# Fitting a nanobody to a greasy patch with a charged rim

How does a protein cover an oily surface without stranding the charges around it? That is the problem at this site on NADH dehydrogenase [ubiquinone] 1 alpha subcomplex assembly factor 3 from Pleomorphomonadaceae. A helix and neighbouring strands present methionine, leucine and phenylalanine, bordered by acidic and basic side chains that need either water or a polar partner.

Target sequence: MKLFGPRGRPLERREQHLPEQVPVDAYGNGGFRFGGMSHRGSILILPSGVHGWAAVTPADITADSLALVLDEAAGLDMLLVGTGNDLVPLKRDAADSLREHGVKHEAMSTGAAVRLFNVMLGERRRFAAALLAVD

Starting nanobody: QVQLVESGGGLVQAGGTLKLSCAASGSTYVFFYMAWYRQAPGKQRELVASIFDGGTTIYADSVKGRFTISKDNAENTLYLRMNSLKPEDTAVYYCKAIILTPDSVLEYWGQGTQVTVSS

Backbone model:
Amino acid sequence: MKLFGPRGRPLERREQHLPEQVPVDAYGNGGFRFGGMSHRGSILILPSGVHGWAAVTPADITADSLALVLDEAAGLDMLLVGTGNDLVPLKRDAADSLREHGVKHEAMSTGAAVRLFNVMLGERRRFAAALLAVD
Amino acid sequence: QVQLVESGGGLVQAGGTLKLSCAASGSTYVFFYMAWYRQAPGKQRELVASIFDGGTTIYADSVKGRFTISKDNAENTLYLRMNSLKPEDTAVYYCKAIILTPDSVLEYWGQGTQVTVSS
Repeated sequence: MKLFGPRGRPLERREQHLPEQVPVDAYGNGGFRFGGMSHRGSILILPSGVHGWAAVTPADITADSLALVLDEAAGLDMLLVGTGNDLVPLKRDAADSLREHGVKHEAMSTGAAVRLFNVMLGERRRFAAALLAVD
Repeated sequence: QVQLVESGGGLVQAGGTLKLSCAASGSTYVFFYMAWYRQAPGKQRELVASIFDGGTTIYADSVKGRFTISKDNAENTLYLRMNSLKPEDTAVYYCKAIILTPDSVLEYWGQGTQVTVSS
């Protein structure tokens, strides 16, 4: 759903749902539930909060699609990458971009990434998550 | 049933070295994530070092350059080599392991081993 600004052009819908990290309460059916809300599609969970993410498949995980992660790299010990139903290693350009910005990463299924992220958030670890939606 | 058993703790003088071990009792598992935590009296438990099954490691700033985490997947044993020990490293050290299943995160903790560093 797009909103319109004063000049009639679409406002960029804020893809940021919350101003901080929160646990992911549920996933599946193409989306995620967190912070009392639901999001259809993939998400990035960053120090700045939870953001919608345009990536749909592992092939969409690129340096460009991870730009917001790279922008917040200084605040991170680790990026957990949920690659869908199964672990798919990151493409070279994405992995190289993360390494070049000092961001360590681990790829795993989205379900594993959600569960591990929630554990690490509860332990106040500086983890981010990039989570492809799954059905 | 998975059980984590730590060993290698003890008393050591400042500047000394210890090697902690954490083994899964009686079975062989590949753990997705293993870590060492520590807790000094009156303080919150804190991460010391962690290692993922892919080999990625994370260290607390206070131990970088002095401690080394490693694992032996064949023996399902986690190690922590601690060099240049300081009195501030005195704590109970706990092993943690995570197994990921399709439906669950299975977290396991050891009983802890005391490390005491005398000045």

All structures here are models, so every effect on binding is a prediction and none is a measurement. Numbering runs sequentially along each chain, without an antibody scheme. Each trial mutates the template, the best nanobody so far.

At the outset, the binder's CDR1 lies against the target's Met108, Leu116 and Met120. CDR2 covers target Met78, Glu106 and Phe127, while CDR3 follows the helix from target Ala112 to Glu123.

## Trial 1

Q: What does F32Y+I58N+P102Y do?

A: Computed binding holds about level, and the template stays. In CDR1, Tyr32 gives up phenylalanine's packing on target Met108 and Leu116. In CDR2, Asn58 trades packing on target Asp77, Met78 and Phe127 for a hydrogen bond to the Asp77 backbone. CDR3's Tyr102, like proline, only grazes target Arg115. New polar contacts may offset the lost packing.

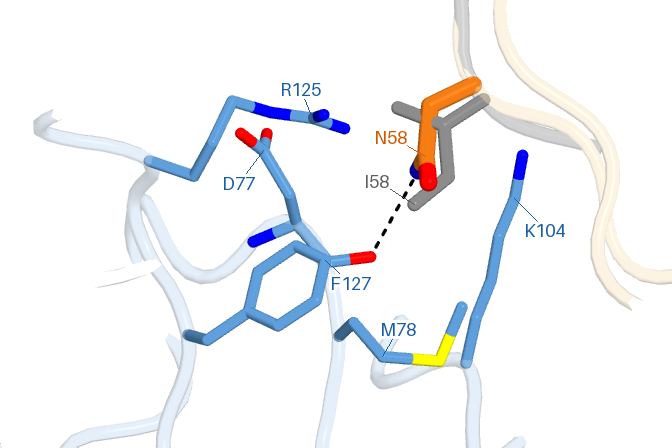
I58N near target Asp77, Met78 and Phe127, with the old side chain gray, the new one orange and target residues blue. These views use one predicted model apiece and draw its polar contacts as dashes; only those that persist from model to model count as bonds in the text.

## Trial 2

Q: How does F52R+T101Q+P102Y+V105I fare?

A: Computed binding drops sharply, and no reliable pose emerges. Binder Phe52 normally rests on target Met78, Glu106 and Phe127, whereas the mutated CDR3 positions lie by target Arg115. Forcing a charge into that largely oily CDR2 contact is a plausible cause, though the mutations are not separated.

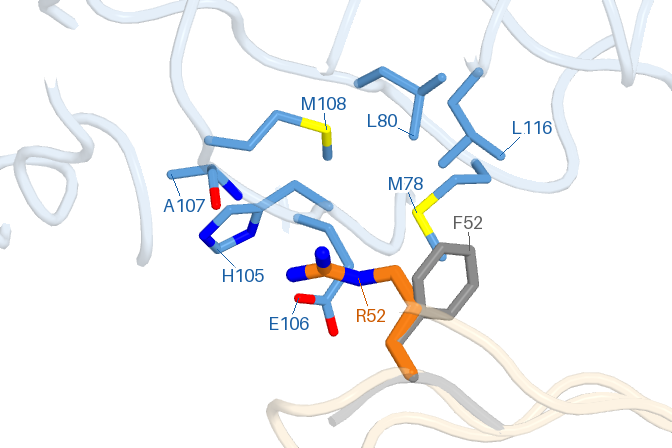
F52R laid onto the template's pose, near target Met78, Glu106 and Leu116.

## Trial 3

Q: What follows from S104Q alone?

A: Predicted binding is essentially unchanged, so the template stands. Ser104 in CDR3 only brushes target Arg115, and glutamine finds no lasting partner. The serine apparently contributes little.

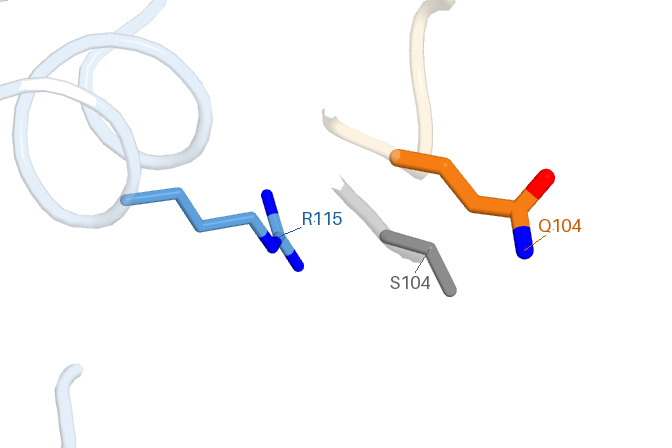
S104Q beside target Arg115.

## Trial 4

Q: And Y33F+L100I+S104G?

A: Computed binding again stays about the same, and nothing is kept. Without tyrosine's hydroxyl, binder Phe33 loses the hydrogen bond to target Arg125 but still covers Met120. Ile100 meets target Ala112 as leucine does, and Gly104 remains marginal. New hydrogen bonds from binder Thr56 and Pro102 may compensate.

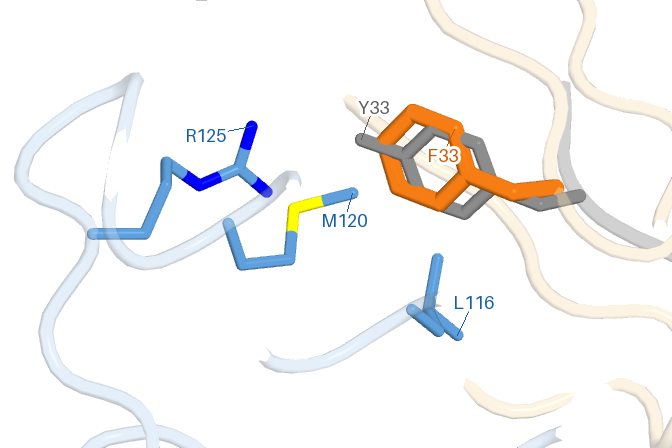
Y33F among target Leu116, Met120 and Arg125.

## Trial 5

Q: What is the effect of Y33V+K96R+S104H?

A: The set is predicted to impair binding. Binder Val33 touches target Leu116 but abandons Met120 and Arg125, probably for lack of reach. Arg96 preserves lysine's salt bridge to target Glu123, and His104 has no stable contact. Binder Tyr37 and Glu107 also lose packing on the helix.

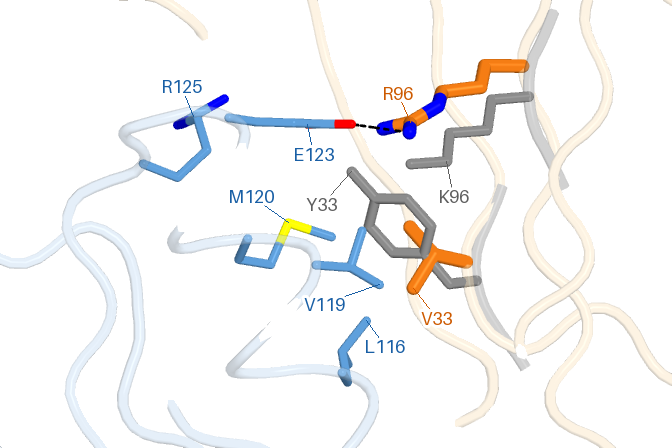
Y33V+K96R with target Leu116, Met120, Glu123 and Arg125.

## Trial 6

Q: Where does G54E+T101N+P102I lead?

A: Computed binding goes far down, with no dependable pose. Gly54 in CDR2 has no steady contact in the template, and Thr101 and Pro102 merely skim target Arg115, so lost contacts explain little. Replacing glycine or proline may instead disturb loop shape.

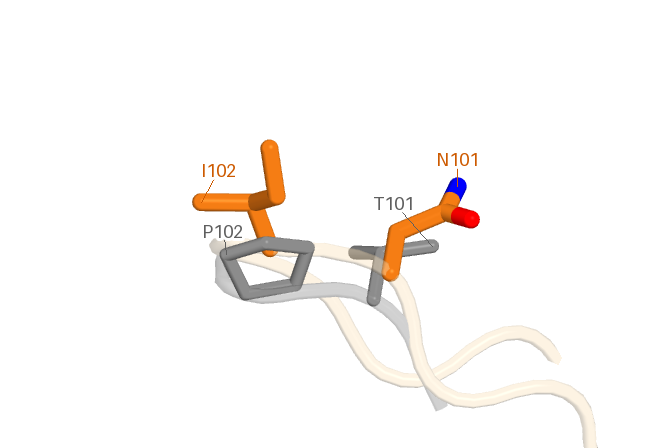
P102I and T101N laid onto the template's pose, with no target residue close enough to draw.

## Trial 7

Q: What happens with L100I+L106Y+E107R in CDR3?

A: Computed binding goes up, and this becomes the template. Binder Ile100 extends its packing from target Ala112 to Arg115 and Leu116. Arg107 keeps the contact with target Val119 while removing a negative charge beside Glu123, and Tyr106 makes no steady contact. Binder Gly54 also gains a backbone hydrogen bond to target Glu106. Better packing and reduced repulsion could both help, but neither is isolated.

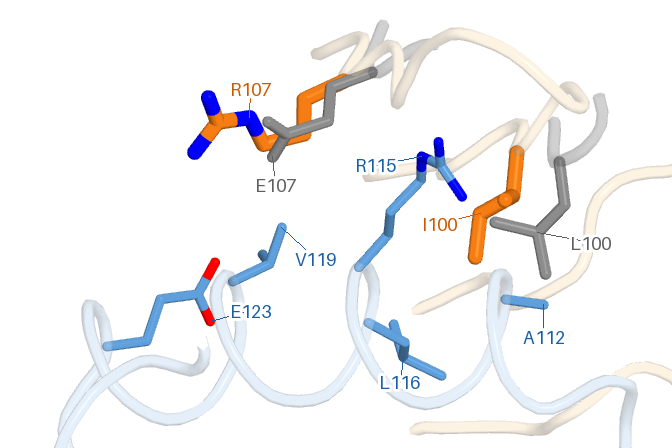
L100I+E107R along target Ala112, Arg115, Leu116, Val119 and Glu123.

## Trial 8

Q: What does G54Y do by itself?

A: It is predicted to impair binding severely, leaving no trustworthy pose. The template's Gly54 bonds to target Glu106 through its backbone. This loop probably needs glycine's small size or its freedom to adopt backbone angles that strain other residues.

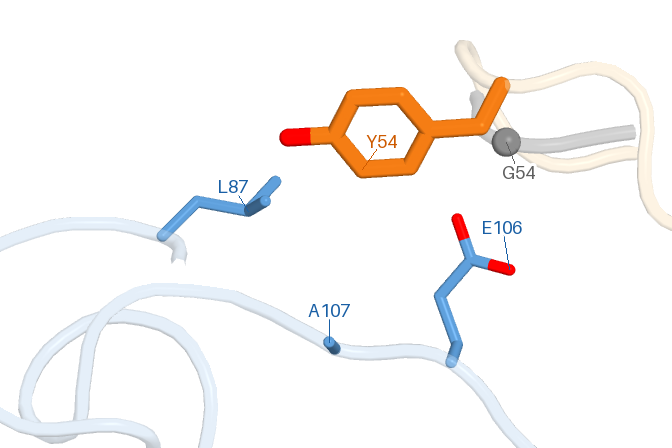
G54Y near target Leu87, Glu106 and Ala107.

## Trial 9

Q: How does Y29R+V30I+P102E+R107E compare?

A: It is predicted to improve binding, and all these mutations enter the template. CDR1 positions 29 and 30 have no steady contact before or after. Binder Glu102 keeps proline's backbone hydrogen bond to target Arg115, whose positive charge may suit an acid nearby. Glu107 returns beside target Glu123 despite their like charges, while binder Tyr37 and Val105 regain packing on Glu123 and Arg115. Other contacts fade, so the gain has no clear source, but arginine at 107 is evidently dispensable.

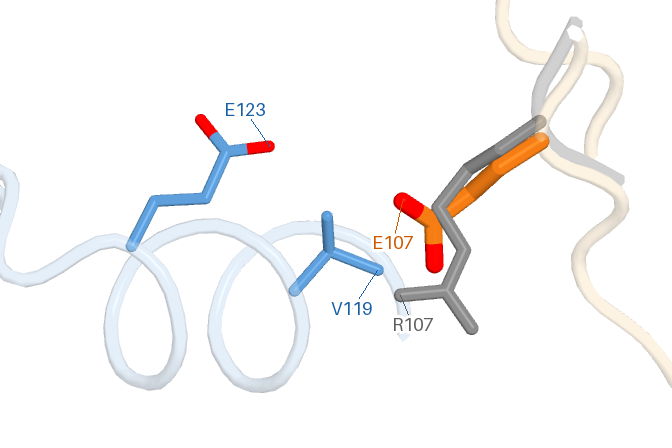
R107E next to target Val119 and Glu123.

## Trial 10

Q: What comes of Y33V+G54S+V105A?

A: Computed binding falls steeply. Binder Val33 again exchanges target Met120 and Arg125 for Leu116. Ser54 hydrogen-bonds to target Glu106, and Ala105 still meets Arg115 and Val119. However, binder Tyr37 loses its hydrogen bond to target Glu123, and Phe52 leaves Leu116 and Phe127. A new bond can evidently accompany a poorer overall fit.

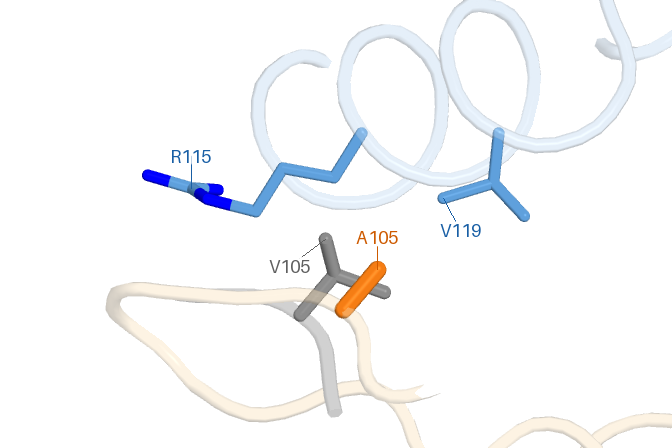
V105A facing target Arg115 and Val119.

## Trial 11

Q: What about F52L+G54K+I100V?

A: Computed binding goes down. Binder Leu52 holds target Met78 and Glu106 but misses Leu116 and Phe127, which the broader ring reaches. Lys54 packs and backbone-bonds against target Glu106, and Val100 touches Ala112 and Arg115. Losing either the ring or the glycine could outweigh those contacts.

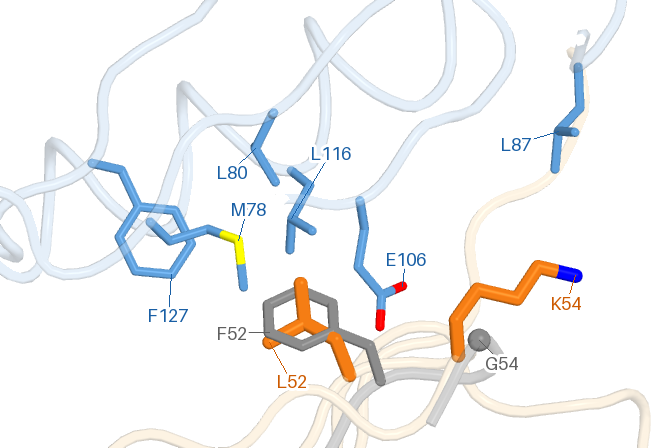
F52L+G54K with target Met78, Glu106, Leu116 and Phe127.

## Trial 12

Q: What does the single mutation E107F bring?

A: Predicted binding weakens. Binder Phe107 still packs on target Val119 and removes the like-charge pairing with Glu123. Yet binder Tyr37 loses packing on Glu123, and Val105 leaves target Arg115 and Val119. The rigid ring may unsettle its neighbours.

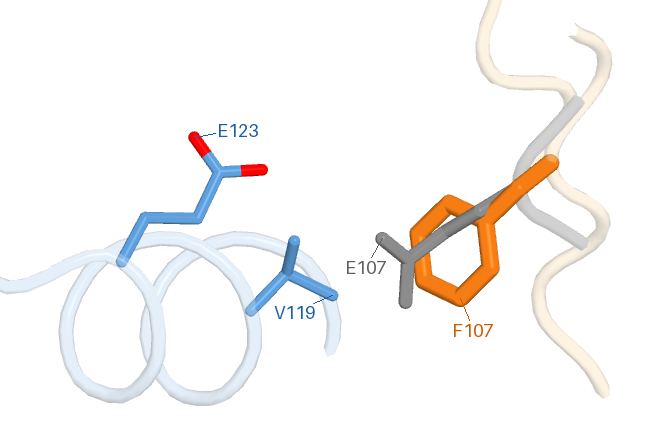
E107F by target Val119 and Glu123.

## Trial 13

Q: How does D53L in CDR2 turn out?

A: Computed binding rises, and Leu53 joins the template. Aspartate has no steady contact, and leucine only grazes target Glu106, so the benefit looks indirect. Binder Ser50 gains a hydrogen bond to target Arg125, Gly54 regains its bond to Glu106, and Phe32 shifts from Leu116 to Ala112. Removing an acid may let the loop settle against the acidic Glu106.

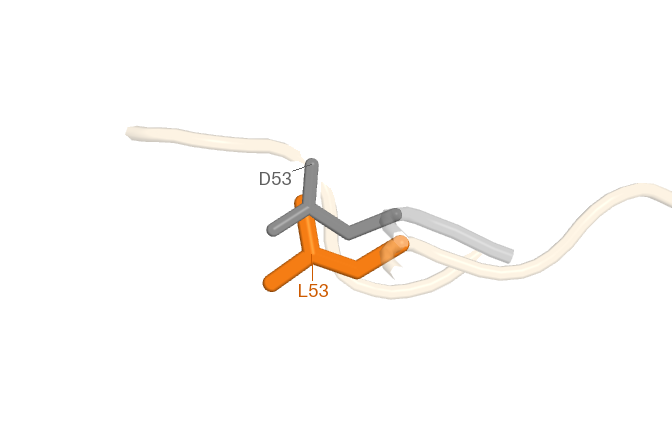
D53L, with no target residue near enough to be drawn.

## Trial 14

Q: What results from F32H+G55S+E107D?

A: The combination is predicted to impair binding. Binder His32 retains only a faint touch of target Ala112, and Ser55 loses glycine's backbone hydrogen bond to target Glu106. Asp107, shorter than glutamate, no longer reaches target Val119. Each mutation gives something up, so the cause may be shared.

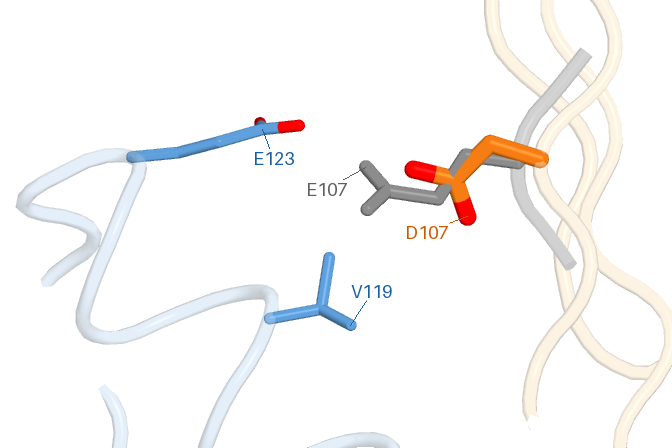
E107D near target Val119 and Glu123.

## Trial 15

Q: What happens with Y33F+I58T+S104G?

A: Computed binding goes down a long way. Binder Thr58 loses isoleucine's packing on target Met78 and Phe127, while Gly104 stays peripheral. Target Arg125 loses its bonds to binder positions 33 and 50, and CDR2 backbone bonds to Glu106 disappear. Y33F and S104G are tolerated in trial 4, which casts suspicion on I58T. Still, the template differs and Asn58 is tolerated in trial 1, so the losses may matter only together.

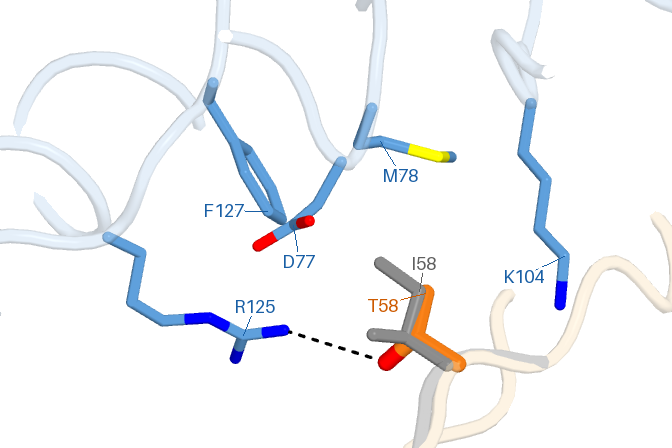
I58T among target Met78, Lys104, Arg125 and Phe127.

## Trial 16

Q: How does L53M+T56I+S104Y fare?

A: A large loss of binding is predicted. Binder Ile56 still packs on target Met78 and Lys104, but threonine's hydrogen bonds to Glu106 and the His105 backbone vanish, as do neighbouring bonds from Ser50 and Gly55. Met53 has no steady contact, and Tyr104 only skims target Arg115. The missing hydroxyl at 56 is the likeliest explanation, though it is not tested alone.

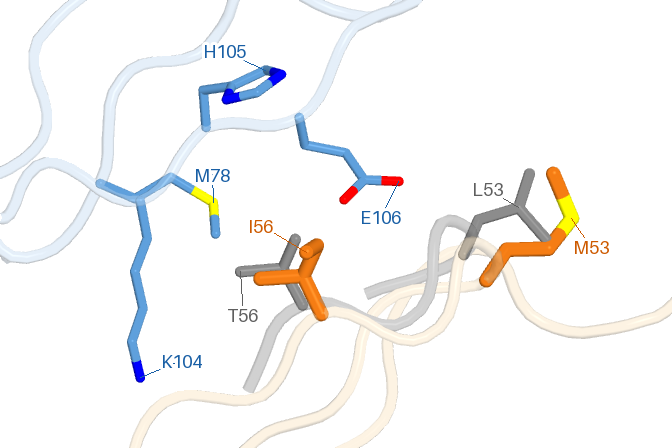
T56I and L53M with target Met78, Lys104, His105 and Glu106.

## What this target wants

The best design is the template from trial 13, carrying Y29R+V30I+D53L+L100I+P102E+L106Y. Its computed binding is far better than the starting nanobody's, and its interface is modelled with confidence.

Final sequence: QVQLVESGGGLVQAGGTLKLSCAASGSTRIFFYMAWYRQAPGKQRELVASIFLGGTTIYADSVKGRFTISKDNAENTLYLRMNSLKPEDTAVYYCKAIIITEDSVYEYWGQGTQVTVSS

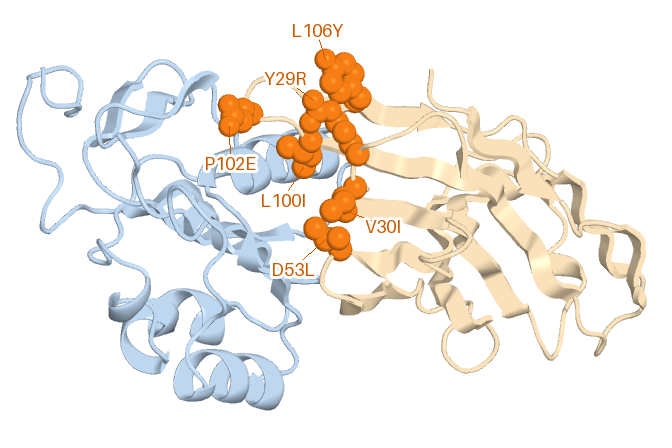
The final complex, with the target pale blue, the binder pale orange and side chains that differ from the start as orange spheres.

The predictions favor a CDR2 that combines oily cover with polar anchoring. Binder Phe52 and Ile58 cover target Met78 and Phe127, while Gly54, Gly55 and the hydroxyl-bearing Thr56 hydrogen-bond to Glu106. At position 53, leucine is preferred to aspartate.

Along the helix, the models favor an aromatic ring at binder position 33 over target Met120, and aliphatic side chains at 100 and 105 against Ala112, Leu116 and Val119. Position 107 suits a long, flexible side chain of either charge. At the rim, binder Tyr37 and Lys96 partner target Glu123, and Tyr33 and Ser50 partner Arg125.

The clearest things to avoid are bulk at 54 and phenylalanine at 107. Evidence from combined mutations also argues against any other replacement of Gly54, losing the ring at 33 or 52, shortening 107, and removing the hydroxyl at 56.